# Side-chain replacements in an antibody Fv against a bacterial lipoyl-binding domain-containing protein

Target sequence: MEKITVKIPQMGLTTEEVTLDEWLVSEGDSVSAGDVLANLQADKAIIELEAPIAGTVVELLVPADDEELLEIGAPVAILDC

Starting Fv: VH: QVQLQESGPGLVKPSETLSLTCTVSGFPVSRMAWHWVRQAPGKGLEWLGVIDRKGRTTYNTPFTSRLTISVDTSKNQFSLKLSSVTAADTAVYYCARQLNYVIDHWGQGTLVTVSS VL: EIVLTQSPDFQSVTPKEKVTITCRASQSVGYRLHWYQQKPDQSPKLLIKHAKLLESGIPSRFSGSGSGTDFTLTINSLEAEDAATYYCQQNRSSPWTFGQGTKLEIK

The two are predicted to dock like this:
Amino acid sequence: MEKITVKIPQMGLTTEEVTLDEWLVSEGDSVSAGDVLANLQADKAIIELEAPIAGTVVELLVPADDEELLEIGAPVAILDC
Amino acid sequence: QVQLQESGPGLVKPSETLSLTCTVSGFPVSRMAWHWVRQAPGKGLEWLGVIDRKGRTTYNTPFTSRLTISVDTSKNQFSLKLSSVTAADTAVYYCARQLNYVIDHWGQGTLVTVSS
Amino acid sequence: EIVLTQSPDFQSVTPKEKVTITCRASQSVGYRLHWYQQKPDQSPKLLIKHAKLLESGIPSRFSGSGSGTDFTLTINSLEAEDAATYYCQQNRSSPWTFGQGTKLEIK
């Protein structure tokens, strides 16, 4: 089994930062590739953070709220695949 | 490039208030969370607290009654006040930035000595 | 409060040796365990985040491993500039806490 770090994806040429507004999964959950893990906000748009591969959610590395801006590429979750 | 510089009196008398300011350069103080950490001479690091970008504070338990962290966005600064100090509060005080929920950058540190 | 206990407190090391420093948490911190280096008379510097992710600009001889309660920082071929005190730090729960430190000195 391999640990995969989920990172904030590049979402467009001008997007440099987002907030993570809501986790839709919990630690221990099983997910399939493409399942929505979280809602991100970039400017005024809601963007879905999707699981890159099937696995188990091991840890959510950051809290869900609009408290902190996250950079593109920031690690936010760990999956056990 | 972010730079953090602590400033304030190096000597504080017992029972008085220790007051420090961190001047932030190259990054708006309003965009991130900011920490204070201290290190008594020859000892390890002790987390004091954090202020988030909405002004919410969380303090380490022993300091909840004595510590105040605040932000001045007009000066791009954040500050620490620690009341009723004793010799046990003698330490190097660091300000630090939180980026992506991790402390990623530290100020130079400033020694504060509590003595009569 | 989560207590982090490092081992050893002090180690005298020879250049090019592999060095291992451990950090044990009093309760699980998952992967929210970070490592800092503090050289003499300097401020701390982030080395490893989230137990295993190397910070940008840090030499690849540094690596981190572990999860939950038991963590390891490894320096695979020690260089003289690595003489420093190393701290683990957790942010799984408030208050954020540091280990007591491990001082490495060059023989």
């Amino acid at each position: 089994m391999e640990k995969i770090t989920v990172k904030i994806p590049q979402m467009g040429l001008t997007t440099e930062e987002v907030t993570l507004d809501e986790w839709l999964v919990s630690e221990g959950d099983s997910v399939s590739a493409g399942d929505v893990l979280a809602n991100l906000q970039a400017d005024k748009a809601i963007i879905e953070l999707e699981a890159p591969i099937a696995g188990t959610v091991v840890e959510l590395l950051v809290p869900a709220d609009d408290e902190e801006l996250l950079e593109i590429g920031a690690p936010v979750a760990i999956l056990d695949c | 490039q972010v730079q953090l510089q602590e400033s304030g009196p190096g000597l504080v008398k017992p029972s008085e208030t220790l007051s420090l300011t961190c001047t932030v350069s190259g990054f708006p103080v309003s965009r991130m969370a900011w920490h204070w950490v201290r290190q008594a001479p020859g000892k390890g690091l002790e987390w004091l607290g954090v202020i988030d970008r909405k002004g919410r504070t969380t303090y380490n338990t022993p300091f909840t009654s004595r510590l105040t962290i605040s932000v001045d966005t007009s000066k791009n600064q954040f500050s620490l006040k620690l009341s009723s100090v004793t010799a046990a509060d003698t330490a190097v005080y660091y300000c630090a930035r939180q980026l992506n929920y991790v402390i990623d950058h530290w100020g130079q540190g400033t020694l504060v000595t509590v003595s009569s | 409060e989560i207590v982090l206990t490092q081992s050893p407190d002090f180690q005298s090391v020879t250049p090019k040796e592999k060095v291992t420093i451990t950090c044990r948490a009093s309760q699980s911190v998952g992967y929210r365990l970070h490592w800092y280096q503090q050289k003499p008379d300097q401020s701390p510097k982030l080395l490893i985040k989230h137990a295993k992710l190397l910070e940008s600009g840090i030499p690849s001889r540094f690596s981190g491993s572990g999860s939950g309660t038991d963590f390891t920082l490894t320096i695979n071929s020690l260089e003289a500039e690595d003489a420093a005190t190393y701290y683990c730090q957790q942010n799984r729960s408030s208050p954020w806490t540091f280990g007591q430190g491990t001082k490495l000195e060059i023989k």

The site on this lipoyl-binding domain-containing protein centres on an acidic loop comprising Asp65, Asp66, Glu67, Glu68, Leu69, Leu70 and Glu71. It also takes in the nonpolar target residues Leu61, Val62, Pro63, Ala74 and Pro75, and strand residues including Lys3, Thr5, Glu59 and Ile78. Numbering is sequential along each chain and follows no antibody scheme. All structures and binding outcomes are computer predictions, not measurements. Each mutant is made from, and compared with, the parent sequence, meaning the best design so far.

(1) Heavy-chain p.Arg53Lys replaces a CDR-H2 arginine that hydrogen-bonds to the backbone of target Asp66 and Glu67 and rests against Glu67 and Leu69. The replacement is predicted to be binding-neutral and is not retained. Lysine keeps the Glu67 bond and lies against Glu67 and Glu68, suggesting that either long cation suits this acidic loop.

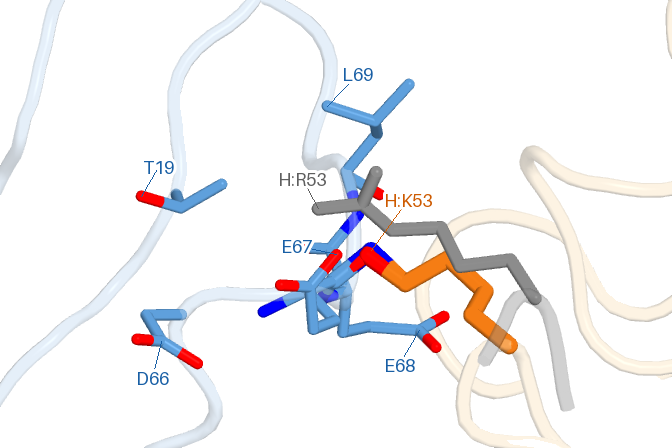
Heavy-chain p.Arg53Lys, with the old side chain in gray, the new one in orange and target residues, including Asp66 to Leu69, in blue. The close-ups each come from a single predicted structure, whose polar contacts are dashed; the text goes by what most predictions agree on, which may be fewer bonds.

(2) Heavy-chain p.Arg56His alters a residue salt-bridged to target Glu67. Per the model, it probably leaves recognition intact, and the parent sequence stands. Histidine makes no persistent contact, so this bridge appears dispensable.

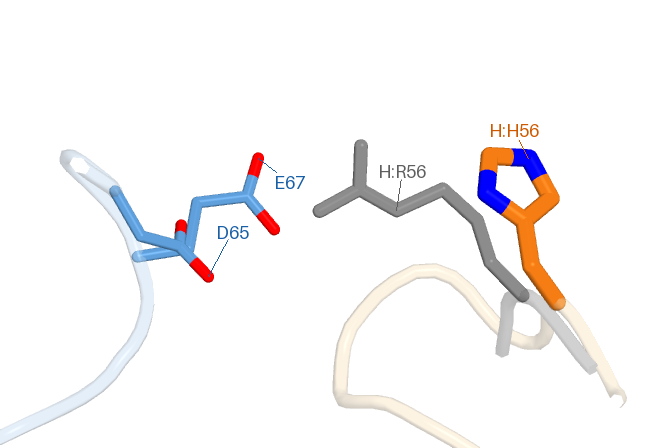
Heavy-chain p.Arg56His with target Asp65 and Glu67.

(3) Light-chain p.Leu53Ile changes a CDR-L2 leucine lying on target Pro75. It is predicted to be neutral for binding and is not retained. Isoleucine covers the same proline, which apparently accepts either branching pattern.

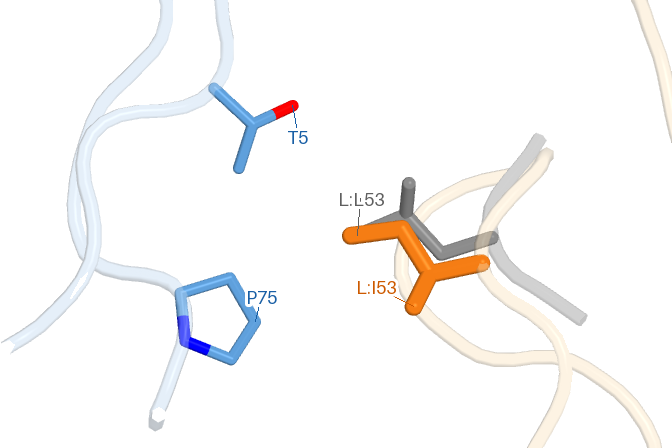
Light-chain p.Leu53Ile with target Thr5 and Pro75.

(4) Heavy-chain p.Asn100Leu replaces a CDR-H3 asparagine that hydrogen-bonds to the backbone and side chain of target Glu71, touches Ala74 and bonds to Glu68 through its own backbone. The computed consequence for complex formation is a large loss, and the mutant is dropped. No reliable bound structure emerges. Leucine lacks the polar amide, which probably matters for engaging Glu71.

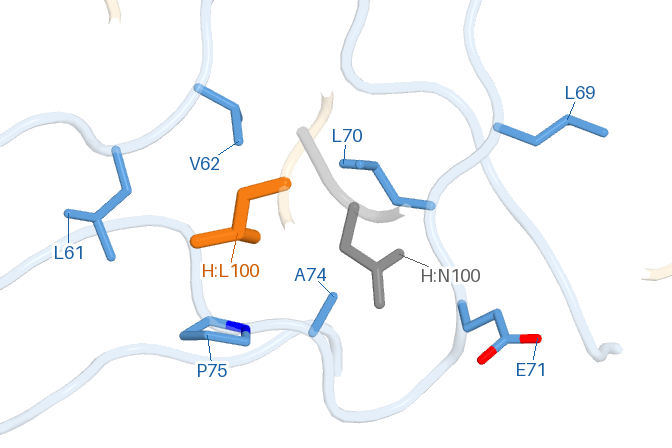
Heavy-chain p.Asn100Leu with target Leu70, Glu71 and Ala74.

(5) Heavy-chain p.Arg31Met and p.Asn100Val together alter the same asparagine and a CDR-H1 arginine that pairs with target Glu17 and touches Leu69. Against the parent sequence, this mutant ranks far lower for predicted binding and is dropped. Its placement on the target is uncertain. A nonpolar residue at position 100 may again be responsible, but the two effects cannot be separated.

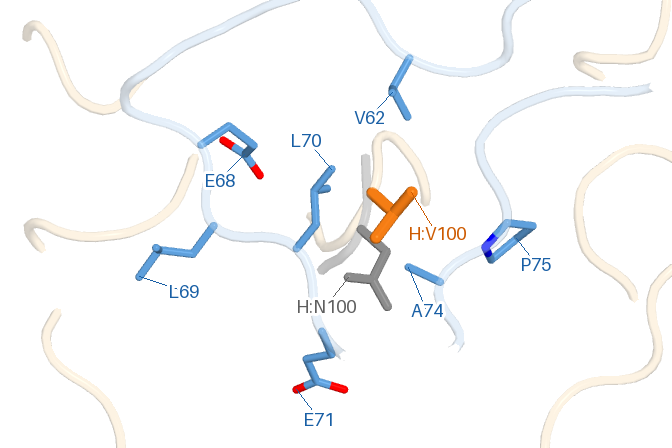
Heavy-chain p.Asn100Val with target Glu68, Glu71 and Ala74.

(6) Heavy-chain p.Tyr101Lys replaces a tyrosine that lies on target Val62 and Pro63 and bonds through its backbone to Glu68. The mutant is expected to bind far less tightly than the parent sequence, which stands. Its contacts cannot be assigned with confidence. A slender lysine may cover this nonpolar patch poorly compared with a broad, flat ring.

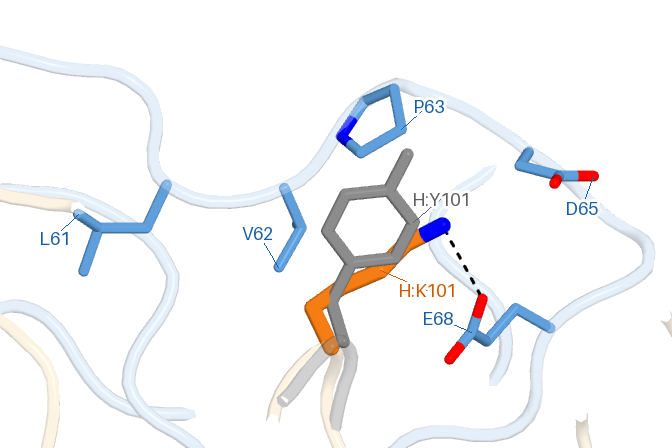
Heavy-chain p.Tyr101Lys with target Val62, Pro63 and Glu68.

(7) Light-chain p.Arg32Lys changes a CDR-L1 arginine that forms a salt bridge with target Glu59, bonds to the Leu60 backbone and touches Leu61. The replacement is a predicted gain for binding and is carried forward. Lysine keeps all three interactions, while heavy-chain Tyr101 gains contact with target Leu70 and light-chain Tyr31 loses target Val58. These shifts do not clearly explain the gain.

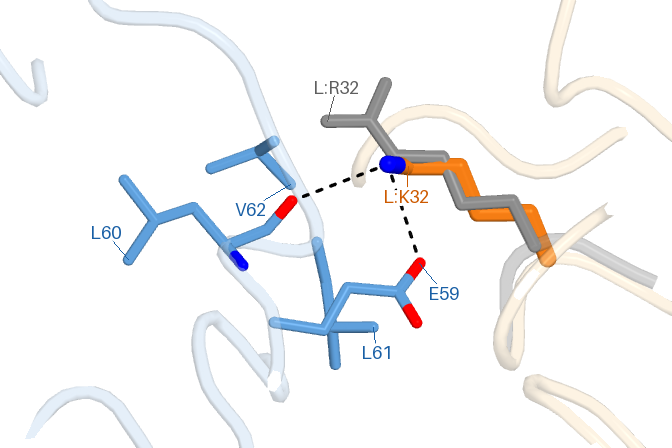
Light-chain p.Arg32Lys with target Glu59, Leu60 and Leu61.

(8) Light-chain p.Lys52Asp reverses the charge of a CDR-L2 residue that only grazes target Lys3 and Thr5. Per the model, it probably enhances recognition, and it joins the parent sequence. Aspartate forms a salt bridge with target Lys3, and light-chain Tyr31 shifts its packing from target Glu59 to Lys3. Exchanging a like charge for a complementary one is the likely benefit.

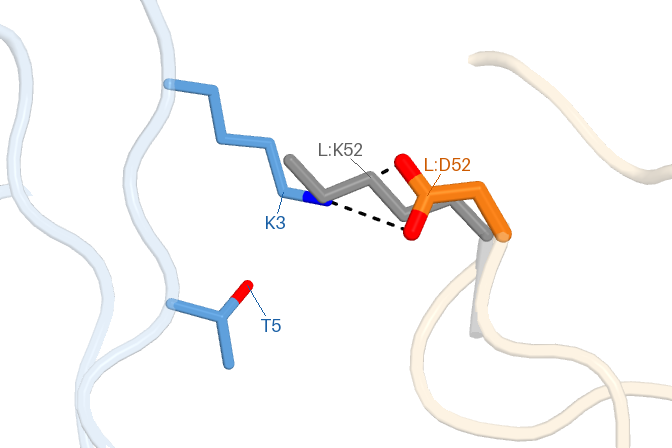
Light-chain p.Lys52Asp with target Lys3 and Thr5.

(9) Heavy-chain p.Leu99Lys and p.Asn100His alter a leucine resting on target Glu71 and the asparagine that bonds to the Glu71 backbone and touches Ala74. The pair is predicted to be detrimental to binding and is dropped. Lysine adds a salt bridge to Glu71, while histidine keeps the backbone bond and contacts target Glu68, Leu70, Glu71 and Ala74. These contacts do not account for the loss, and neither replacement is isolated.

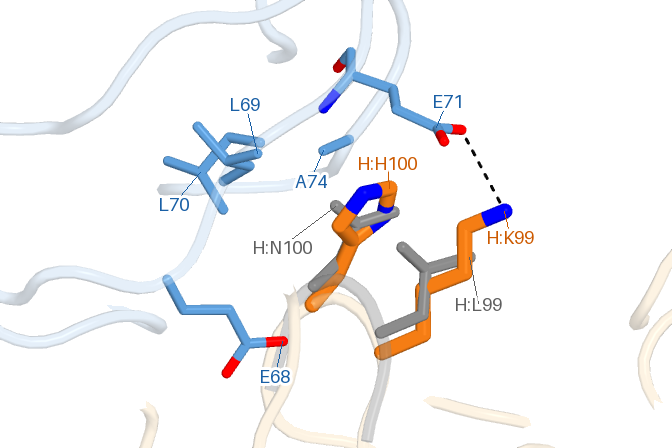
Heavy-chain p.Leu99Lys and p.Asn100His with target Glu68 to Glu71 and Ala74.

(10) Light-chain p.Leu53Met replaces the leucine on target Pro75. It makes essentially no difference to computed complex formation, so the parent sequence stands. Methionine reaches target Thr5 as well as Pro75, but the extra contact seems to add little.

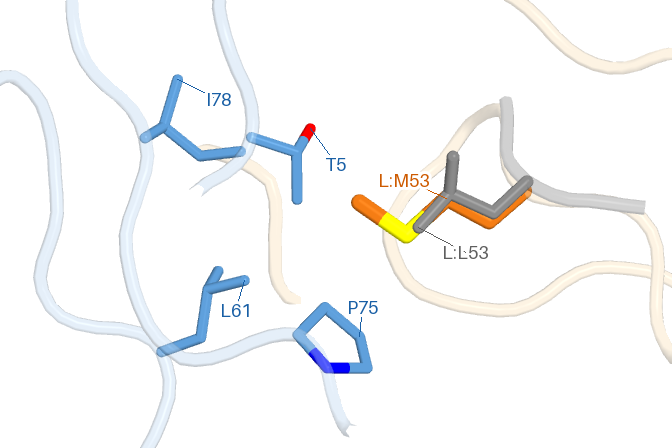
Light-chain p.Leu53Met with target Thr5, Leu61, Pro75 and Ile78.

(11) Light-chain p.Asp52Gln places a neutral amide where aspartate pairs with target Lys3. Benchmarked against the parent sequence, the mutant ranks lower for predicted binding, and aspartate stays. Glutamine loses the bridge and only brushes target Thr5 and Ile78, supporting the inference that the negative charge itself is useful here.

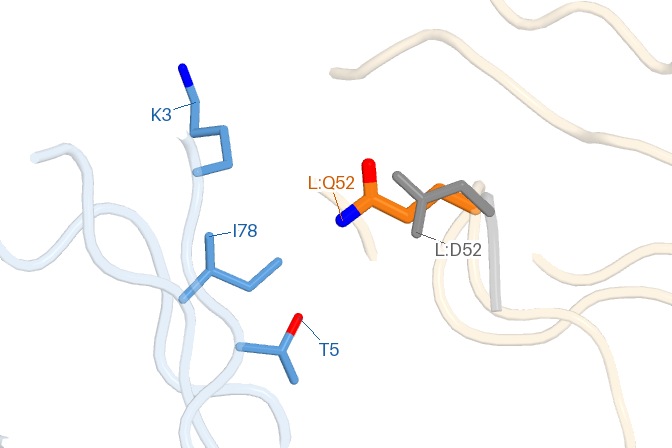
Light-chain p.Asp52Gln with target Lys3, Thr5 and Ile78.

(12) Light-chain p.Tyr31Asp and p.Arg92Lys are combined. The tyrosine lies against target Lys3 and Ile78 and bonds through its backbone to Glu59, whereas the arginine scarcely reaches target Glu27 and Glu59. The mutant is expected to bind far less tightly and is dropped. Aspartate keeps the backbone bond and pairs with Lys3, but sits near Glu59, which loses its bridge to light-chain Lys32. The new lysine makes no lasting contact. Charge repulsion and lost aromatic packing are plausible causes.

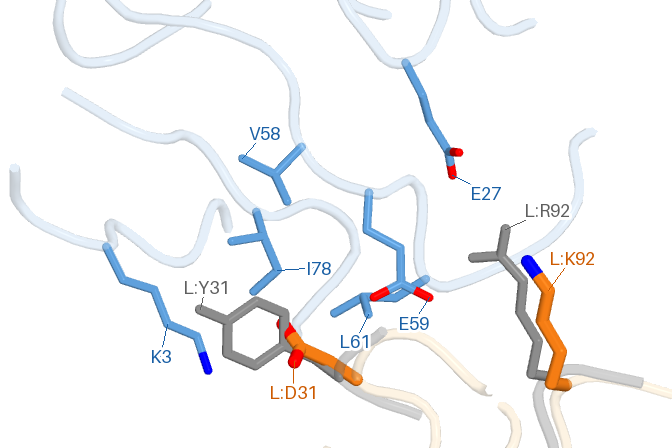
Light-chain p.Tyr31Asp and p.Arg92Lys with target Lys3, Glu27, Glu59 and Ile78.

(13) Light-chain p.Arg92Lys alone changes the arginine at the fringe of target Glu27 and Glu59. It is modelled as binding-neutral and is not retained. Lysine only grazes Glu59. The loss in mutant 12 therefore probably stems mainly from light-chain p.Tyr31Asp.

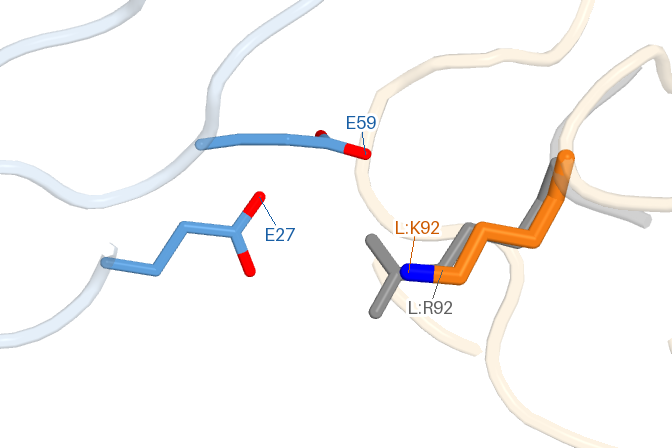
Light-chain p.Arg92Lys with target Glu27 and Glu59.

(14) Heavy-chain p.Tyr101Arg replaces the ring that now contacts target Val62, Pro63, Glu68 and Leu70. It is predicted to be neutral for binding, and tyrosine stays. Arginine keeps the first three contacts and adds a salt bridge to target Glu67. Its flat guanidinium group may substitute for a ring better than lysine does, although the parent sequence has changed since mutant 6.

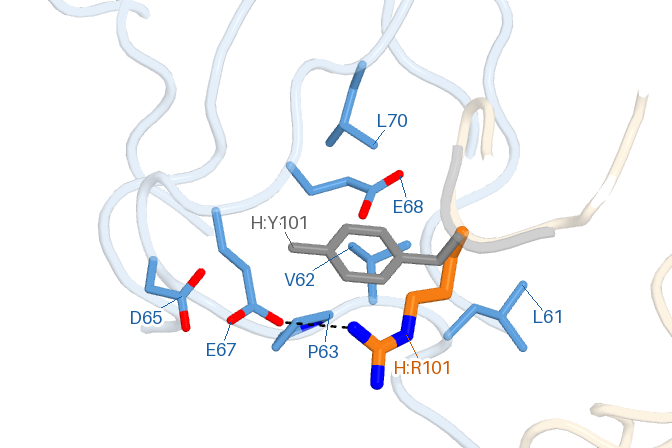
Heavy-chain p.Tyr101Arg with target Val62, Pro63, Glu67 and Glu68.

(15) Heavy-chain p.Gln98Gly accompanies light-chain p.Asn91Arg. The glutamine now has only marginal contact with target Glu68, and the CDR-L3 asparagine has no stable target partner. The computed result is a gain in complex formation, and both replacements are carried forward. Arginine forms a salt bridge with Glu68, while heavy-chain Met32 and Ala33 meet target Leu69 and Glu68, respectively. Glycine may make room for the new charge pair, but neither replacement can be credited alone.

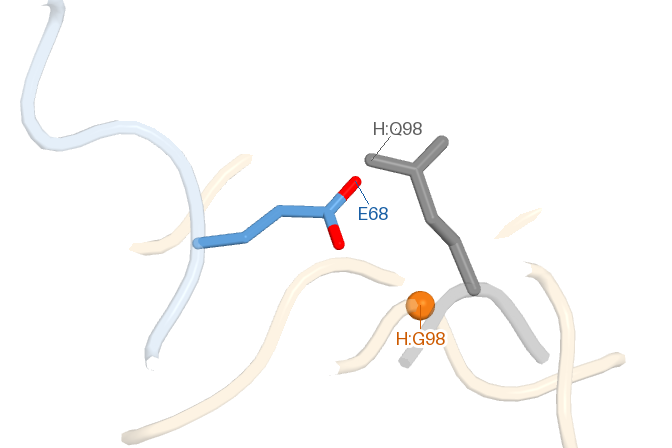
Heavy-chain p.Gln98Gly with target Glu68.

(16) Heavy-chain p.Arg53Thr shortens a residue that now pairs with target Asp66, bonds to the Asp66 and Glu67 backbones and lies along Glu67 to Leu69. The mutant ranks far below the parent sequence for predicted binding and is dropped. Threonine engages only Glu67, and heavy-chain Ala33 and Asn100 also lose contacts with the loop. Since lysine is tolerated in mutant 1, reach and positive charge probably matter here.

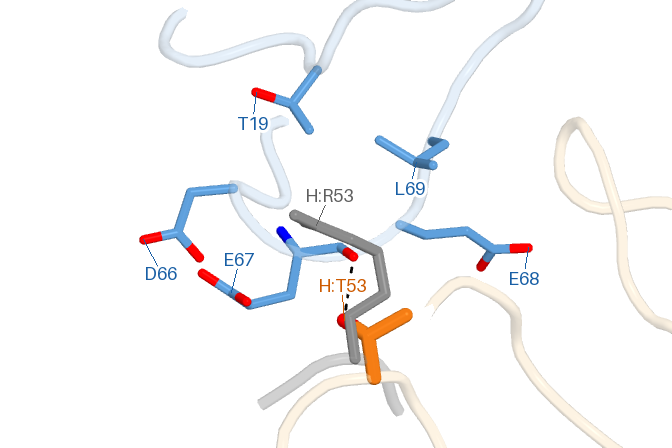
Heavy-chain p.Arg53Thr with target Asp66 to Leu69.

Mutant 15 is the best design overall and ranks far above the starting Fv for predicted binding. It carries heavy-chain p.Gln98Gly and light-chain p.Arg32Lys, p.Lys52Asp and p.Asn91Arg.

Final Fv: VH: QVQLQESGPGLVKPSETLSLTCTVSGFPVSRMAWHWVRQAPGKGLEWLGVIDRKGRTTYNTPFTSRLTISVDTSKNQFSLKLSSVTAADTAVYYCARGLNYVIDHWGQGTLVTVSS VL: EIVLTQSPDFQSVTPKEKVTITCRASQSVGYKLHWYQQKPDQSPKLLIKHADLLESGIPSRFSGSGSGTDFTLTINSLEAEDAATYYCQQRRSSPWTFGQGTKLEIK

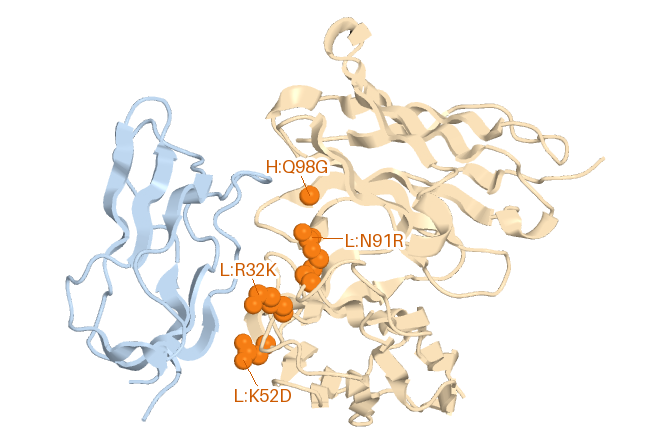
The whole final complex, with the target in pale blue, the Fv in pale orange and side chains that differ from the start as orange spheres.

Along the target's acidic loop, the predictions favor a long cation at heavy-chain 53, and light-chain Arg91 facing target Glu68 in combination with heavy-chain Gly98. They also favor asparagine at heavy-chain 100, hydrogen-bonded to target Glu71, and a side chain with a flat group, tyrosine or arginine, at heavy-chain 101 over target Val62 and Pro63. Across the strands, they favor light-chain Lys32 opposite target Glu59, light-chain Asp52 opposite target Lys3, and light-chain Tyr31 against target Lys3, Glu59 and Ile78.

Heavy-chain 56 and light-chain 53 and 92 tolerate the replacements tried. The predictions disfavor aliphatic residues at heavy-chain 100, the heavy-chain Lys99 and His100 pair, lysine at heavy-chain 101, threonine at heavy-chain 53, loss of the acid at light-chain 52 and, probably, an acid at light-chain 31. A new salt bridge is not sufficient for a predicted gain: the favored designs match local charge while preserving the surrounding packing and hydrogen bonds.